# A nanobody against a Thermoproteaceae small heat shock protein

Target, an hsp20 family protein or one domain of it: MSQDLIEEIRRTFDELSKAIQKTVEDVVRTTTSTVRKITVEQGINIKEQGDDAIIEIDMPGLEPGDISLFVSKEGDYVKAEGARGERKYSKKVFLPFKIEPSTVKASYKNGVLTLTAKKSKPQEIQIKVE

Starting nanobody: QVQLQESGGGLEQAGDSLRLSCAASGLTSSGYFMGWFRQAPGKEREFVAYIAGRSGSTYYTNSVKGRFTISRDNAKNTVYLQMNSLKPEDTAVYYCARADDIPVPGNPNNYDYWGQGTQVTVSS

Numbering is sequential along each chain and follows no antibody scheme. The site spans two target segments, Glu63 to Val71 and Pro101 to Tyr108, with Glu81, Ala83, Arg84 and Leu113 nearby. CDR1 and CDR2 meet the first segment, and CDR3 reaches both. All structures and binding outcomes here are computed, not measured.

## The target's Pro64 to Val71 stretch

Round 1 puts asparagine in place of binder Ser55, which bonds to the backbone of target Gly65 and touches Asp66, and valine in place of Pro105, which rests on target Phe70. The predicted effect on binding is strongly favorable, and both substitutions carry forward. Asn55 bonds to the target's Asp66 backbone, Val105 makes a backbone hydrogen bond with target Leu69, and binder Tyr50 engages target Ser68. Valine has the backbone NH that proline lacks, which may help, though the credit cannot be divided.

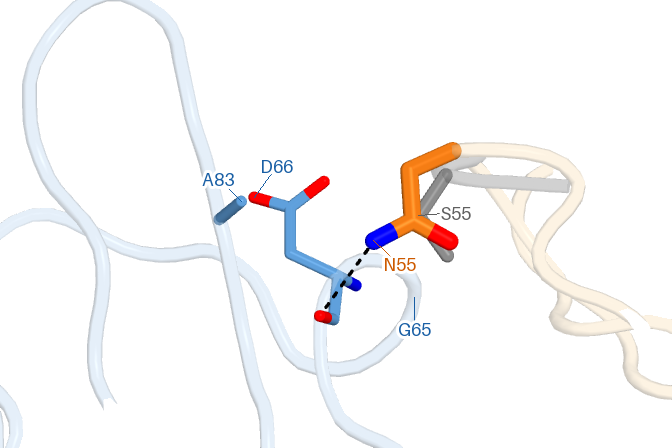
Asparagine in place of Ser55 near target Gly65, Asp66 and Ala83, with the old side chain gray, the new one orange and target residues blue. Here and below, any dashes link polar atoms that lie close in one sampled model; a bond that most other predictions lack is treated as absent in the text.

Round 2 tries asparagine in place of binder Phe33, which lies against target Gly65, and proline in place of Val105, the partner of target Leu69 and Phe70. The thing to know about this pair is that it is predicted to weaken the interaction greatly. No reliable binding pose emerges. Proline cannot donate a backbone bond, but Asn33 may also contribute.

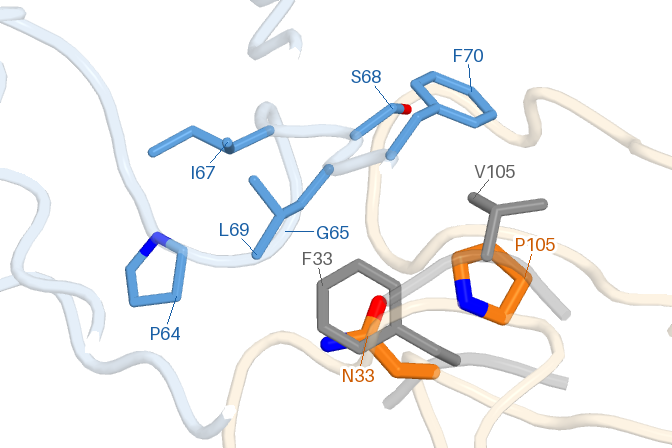
Proline at 105 and asparagine at 33, with target Pro64, Gly65, Leu69 and Phe70.

Round 3 places threonine at binder Val104, which nestles among the target's Leu69, Phe70, Val71 and its own Val104. In this variant, predicted recognition is poorer than in the running best. Threonine keeps only target Phe70 and Val71. It is about the size of valine, so its hydroxyl probably suits this nonpolar patch badly.

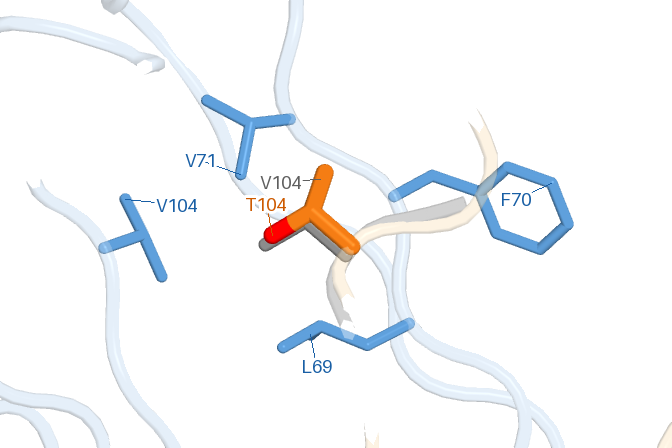
Threonine in place of binder Val104, with target Leu69, Phe70, Val71 and Val104.

Round 4 tests histidine in place of binder Phe33, beside target Gly65. Here the substitution raises predicted binding and joins the running best. His33 holds that contact and adds hydrogen bonds to the backbone of target Pro64 and Ile67. A flat ring with polar nitrogens seems to suit this exposed backbone.

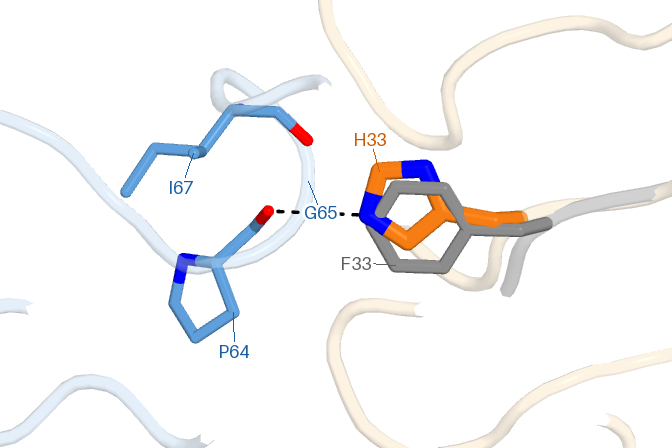
Histidine in place of Phe33, with target Pro64, Gly65 and Ile67.

Round 5 combines valine in place of binder Ile102, which sits on target Pro64 and Ile67, with isoleucine in place of Pro103, which grazes target Leu69. Against the running best, the predicted advantage goes to the running best by a wide margin. Val102 also reaches target Leu69, Ala106 and Leu113, while binder Asn55 loses target Asp66. More contacts need not mean a better fit, and removing proline may loosen the loop.

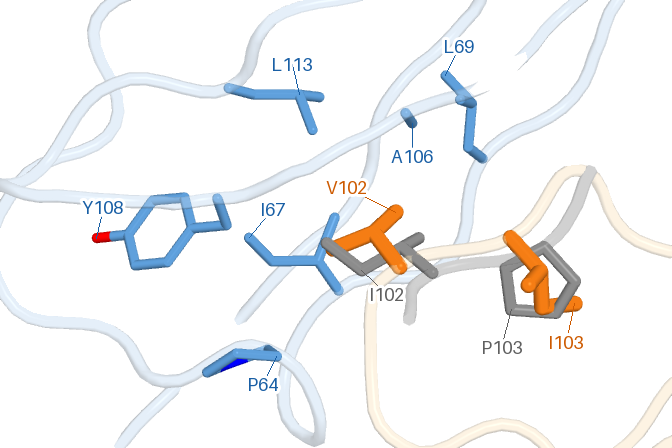
Valine at 102 and isoleucine at 103, with target Pro64, Ile67, Leu69, Ala106 and Leu113.

Round 6 puts serine in place of binder Gly53, whose backbone bonds to that of target Gly65. The predicted effect on binding is detrimental. The bond disappears and serine hardly meets the target, suggesting that this close approach needs glycine's small size or flexibility.

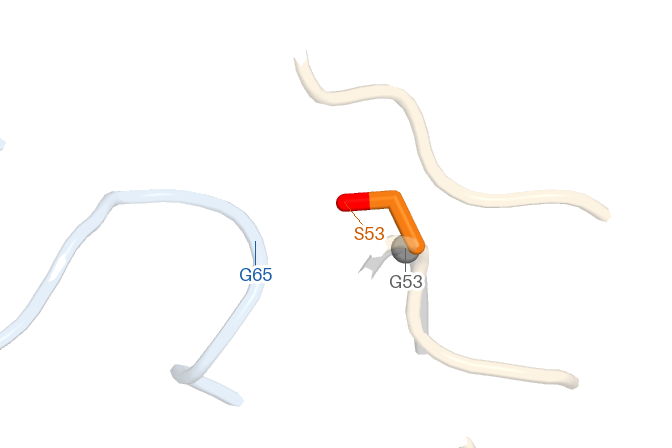
Serine in place of Gly53, beside target Gly65.

Round 7 returns phenylalanine to binder His33, which bonds to target Pro64 and Ile67, and serine to Asn55, which bonds to target Asp66 and Ala83. The pair is predicted to weaken the interaction. All these bonds go, as does the salt bridge from binder Arg54 to target Glu63. Round 4 suggests that losing histidine explains at least part of the decline.

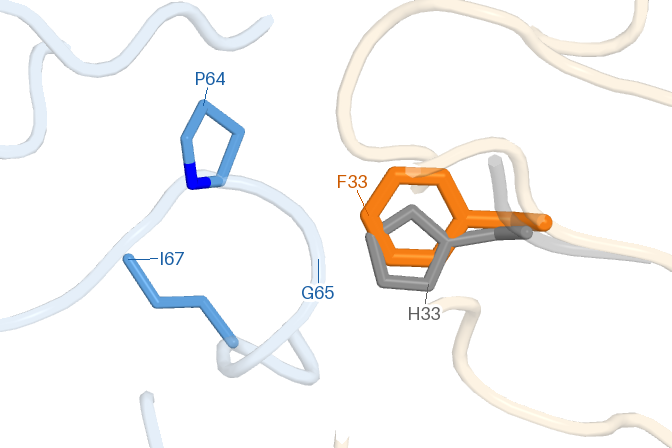
Phenylalanine in place of His33, with target Pro64, Gly65 and Ile67.

## The CDR2 and CDR3 flanks

Round 8 tries histidine in place of binder Asn55, at target Asp66 and Ala83, and leucine in place of Val105, at target Leu69 and Phe70. Predicted recognition is far poorer than in the running best. The variant has no dependable pose. Both side chains grow, so crowding is plausible at either position.

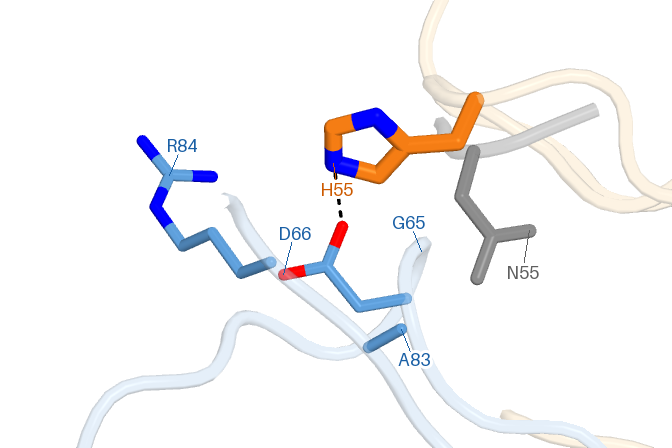
Histidine in place of Asn55, with target Gly65, Asp66, Ala83 and Arg84.

Round 9 pairs serine in place of binder Asn55, again at target Asp66 and Ala83, with glutamine in place of Asn109, which bonds to the target's Ser102 backbone. Here predicted binding holds about steady, and the running best stays. Both new residues only brush the target, so the lost bonds appear dispensable in this setting.

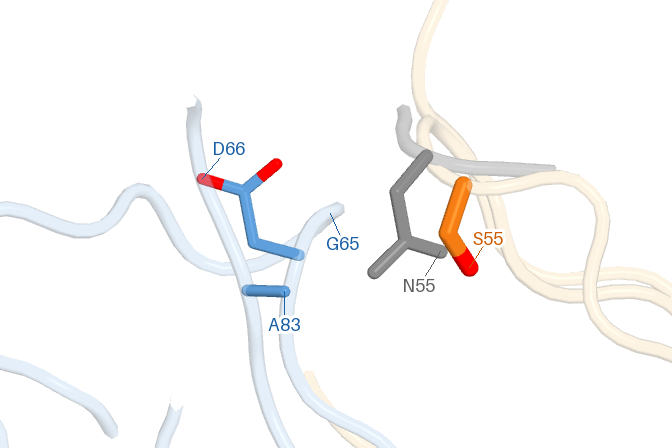
Serine in place of Asn55, with target Gly65, Asp66 and Ala83.

Round 10 tests glutamine in place of binder Asn110, which bonds to the backbone of target Val104. The predicted contest with the running best is roughly a tie, and the substitution is not kept. The longer amide makes the same bond, which probably explains the tolerance.

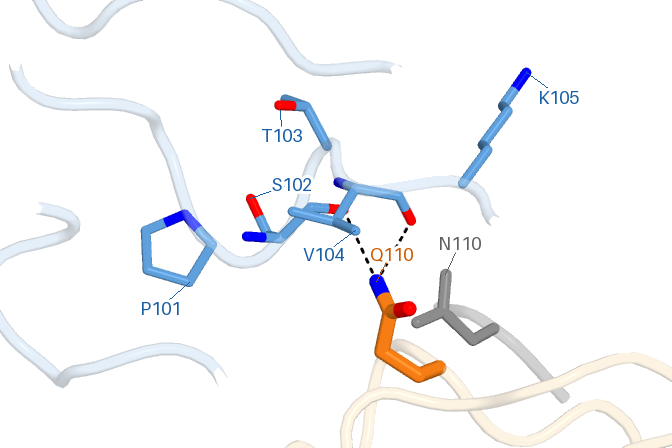
Glutamine in place of Asn110, with target Ser102, Val104 and Lys105.

Round 11 puts alanine in place of binder Arg54, which pairs with target Glu63 but lies near the like-charged Arg84. It also puts threonine in place of Tyr59, which covers target Ser68 and Phe70 and bonds to Glu81. The predicted effect is about neutral, and neither is kept. Ala54 retains the backbone bond to target Gly65 and Thr59 still touches target Phe70, though binder Asn55 loses contacts. Relief of charge repulsion may offset the missing salt bridge.

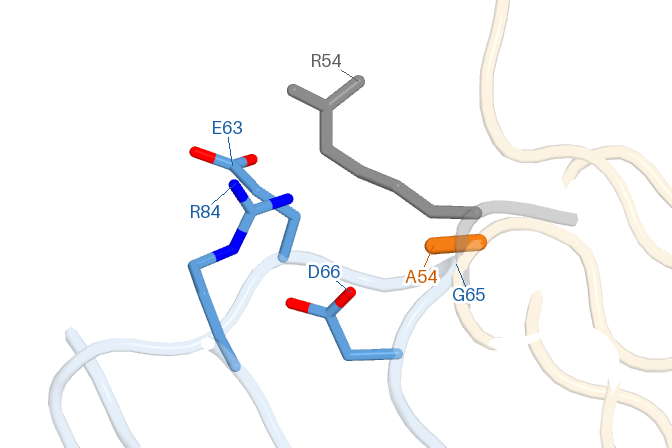
Alanine in place of Arg54, with target Glu63, Gly65, Asp66 and Arg84.

Round 12 brings isoleucine in place of binder Tyr59, over target Ser68, Phe70 and Glu81, and aspartate in place of Pro103, at the edge of target Leu69. The pair is expected to weaken the interaction severely. No convincing pose is found. Since threonine was tolerated at 59, suspicion leans toward trading a rigid proline for a charge, though that is not isolated.

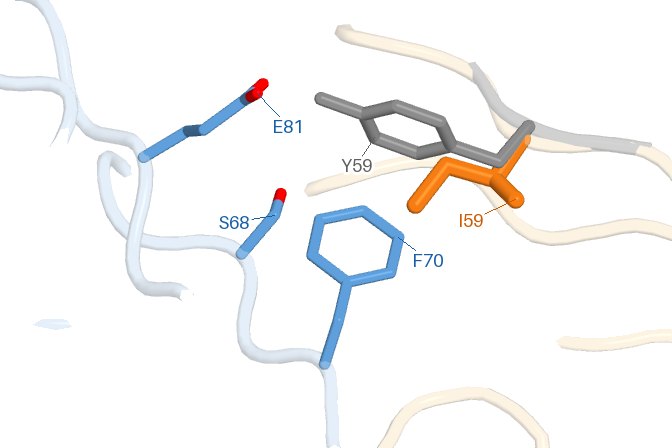
Isoleucine in place of Tyr59, laid onto the earlier design's pose, with target Ser68, Phe70 and Glu81.

## Around the target's Pro101 to Ala106 segment

Round 13 tries isoleucine in place of binder Asn107 and glutamine in place of Asn110, which bond to the backbone of target Pro101 and Val104 respectively. Predicted recognition is improved over the running best, and both carry forward. Ile107 lies against target Pro101 and Ser102, while Gln110 bonds to target Ser102 as well as Val104. Glutamine alone was neutral, so nonpolar contact with the proline ring is the likelier cause, perhaps acting together with it.

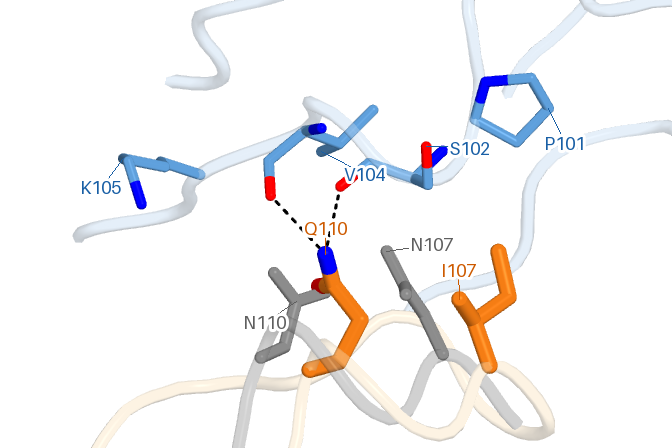
Isoleucine at 107 and glutamine at 110, with target Pro101, Ser102 and Val104.

Round 14 places serine at binder Ile102, which leans on target Pro64 and Ile67. Here predicted binding falls steeply. No trustworthy pose remains, probably because a small polar side chain cannot replace a hydrophobic anchor.

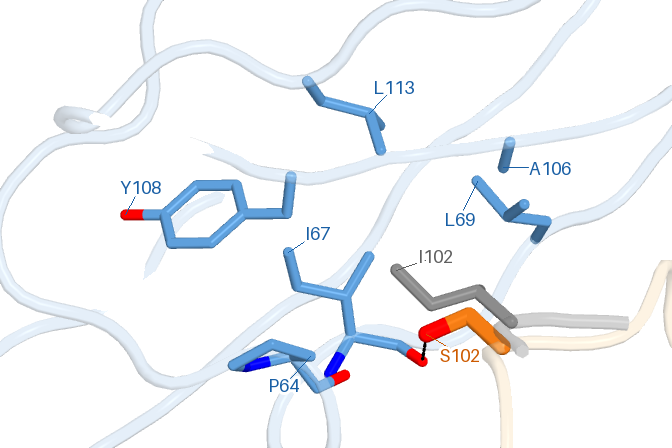
Serine in place of Ile102, with target Pro64, Ile67, Leu69 and Leu113.

Round 15 combines tryptophan in place of binder Asp101, which skims target Ala106, with proline in place of Asn109, which bonds to target Ser102. The predicted advantage lies heavily with the running best. Trp101 meets target Pro64 and bonds to the Ala106 backbone, but Pro109 loses its bond, and so does binder Tyr50 at target Ser68. Either the bulk or the proline could distort CDR3.

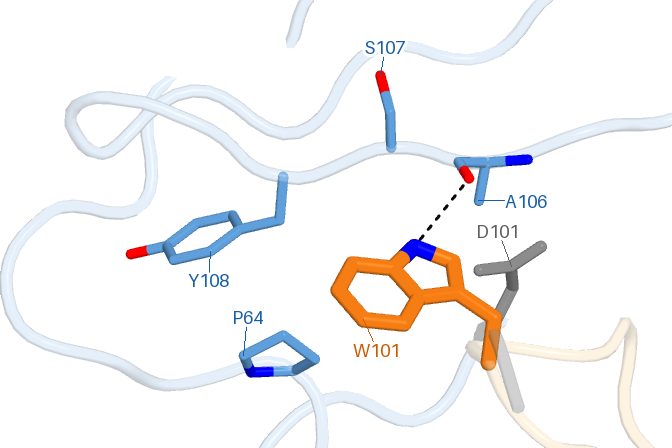
Tryptophan in place of Asp101, with target Pro64, Ala106 and Tyr108.

Round 16 puts serine in place of binder Tyr50, which touches and bonds to target Ser68, and glutamine in place of Asn109, at target Ser102. The predicted effect is detrimental. Ser50 makes no lasting contact, although binder Tyr59 picks up a bond to target Ser68, and Gln109 touches target Ser102 without bonding. Gln109 was tolerated in round 9, which tentatively points to the missing tyrosine.

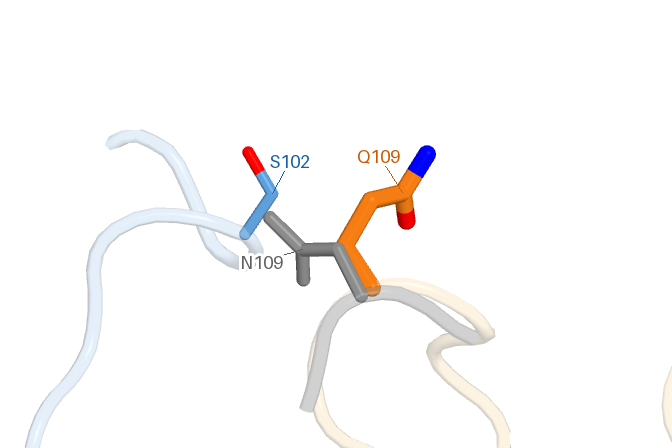
Glutamine in place of Asn109, beside target Ser102.

## Beside the target's Asp66 and Leu69

Round 17 tests glutamine in place of binder Asn55, which bonds to target Gly65, Asp66 and Ala83, and isoleucine in place of Pro103, just touching target Leu69. Together they are predicted to weaken the interaction greatly. Gln55 keeps only target Asp66, and binder His33 loses its bond to target Pro64. Every variant lacking Pro103 fares badly, hinting at a role in loop shape, but each carries another substitution.

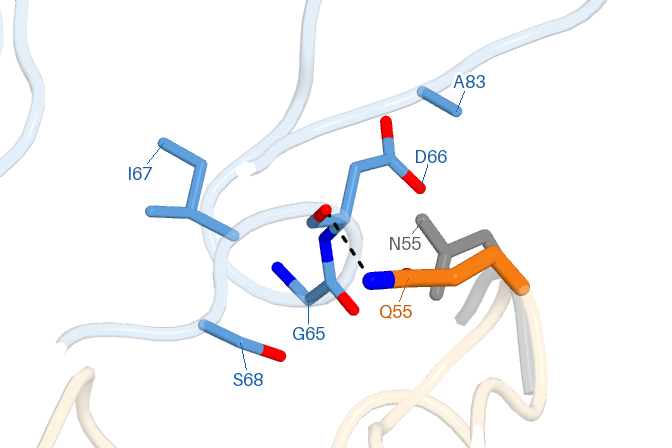
Glutamine in place of Asn55, with target Gly65, Asp66 and Ala83.

Round 18 puts phenylalanine in place of both binder Asn55, with those same bonds, and binder Val104, on the nonpolar patch around target Leu69 and Val71. Predicted recognition is far poorer than in the running best. Phe104 extends to target Val78 and Pro101, but Phe55 finds no stable contact and binder Arg54 loses target Glu63 and Gly65. Bulk at either position may displace CDR2.

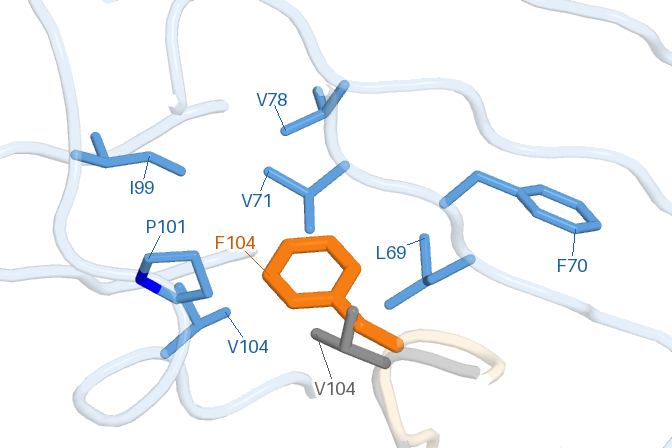
Phenylalanine in place of binder Val104, with target Leu69, Phe70, Val71, Val78 and Pro101.

## What the target wants

The best design overall comes from round 13 and carries His33, Asn55, Val105, Ile107 and Gln110. It is predicted to bind far better than the start, with a confidently modelled interface.

Final sequence: QVQLQESGGGLEQAGDSLRLSCAASGLTSSGYHMGWFRQAPGKEREFVAYIAGRNGSTYYTNSVKGRFTISRDNAKNTVYLQMNSLKPEDTAVYYCARADDIPVVGIPNQYDYWGQGTQVTVSS

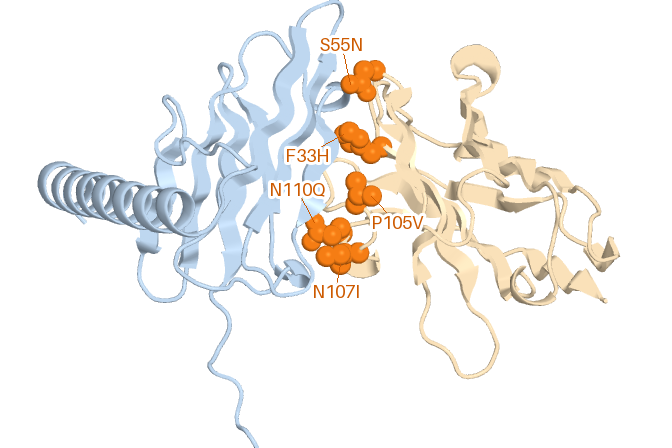
The final complex, with the target pale blue, the binder pale orange and side chains that differ from the start as orange spheres.

The predictions favor a hydrophobic CDR3 core: binder Ile102 on target Pro64 and Ile67, binder Val104 on the patch around target Leu69 and Val71, and binder Ile107 on target Pro101. Binder Val105 adds a backbone bond to target Leu69.

Around that core, they favor hydrogen bonds to the target's backbone, with the clearest support for binder His33 and Gly53. Binder Asn55 and Tyr50 are worth keeping, although neither is tested alone. Binder positions 54, 59, 109 and 110 each tolerate some change.

The predictions argue against polar side chains at binder positions 102 and 104, and against serine at 53. On the weaker evidence of paired substitutions, they also discourage anything larger than asparagine at 55, proline at 105, and replacing Pro103.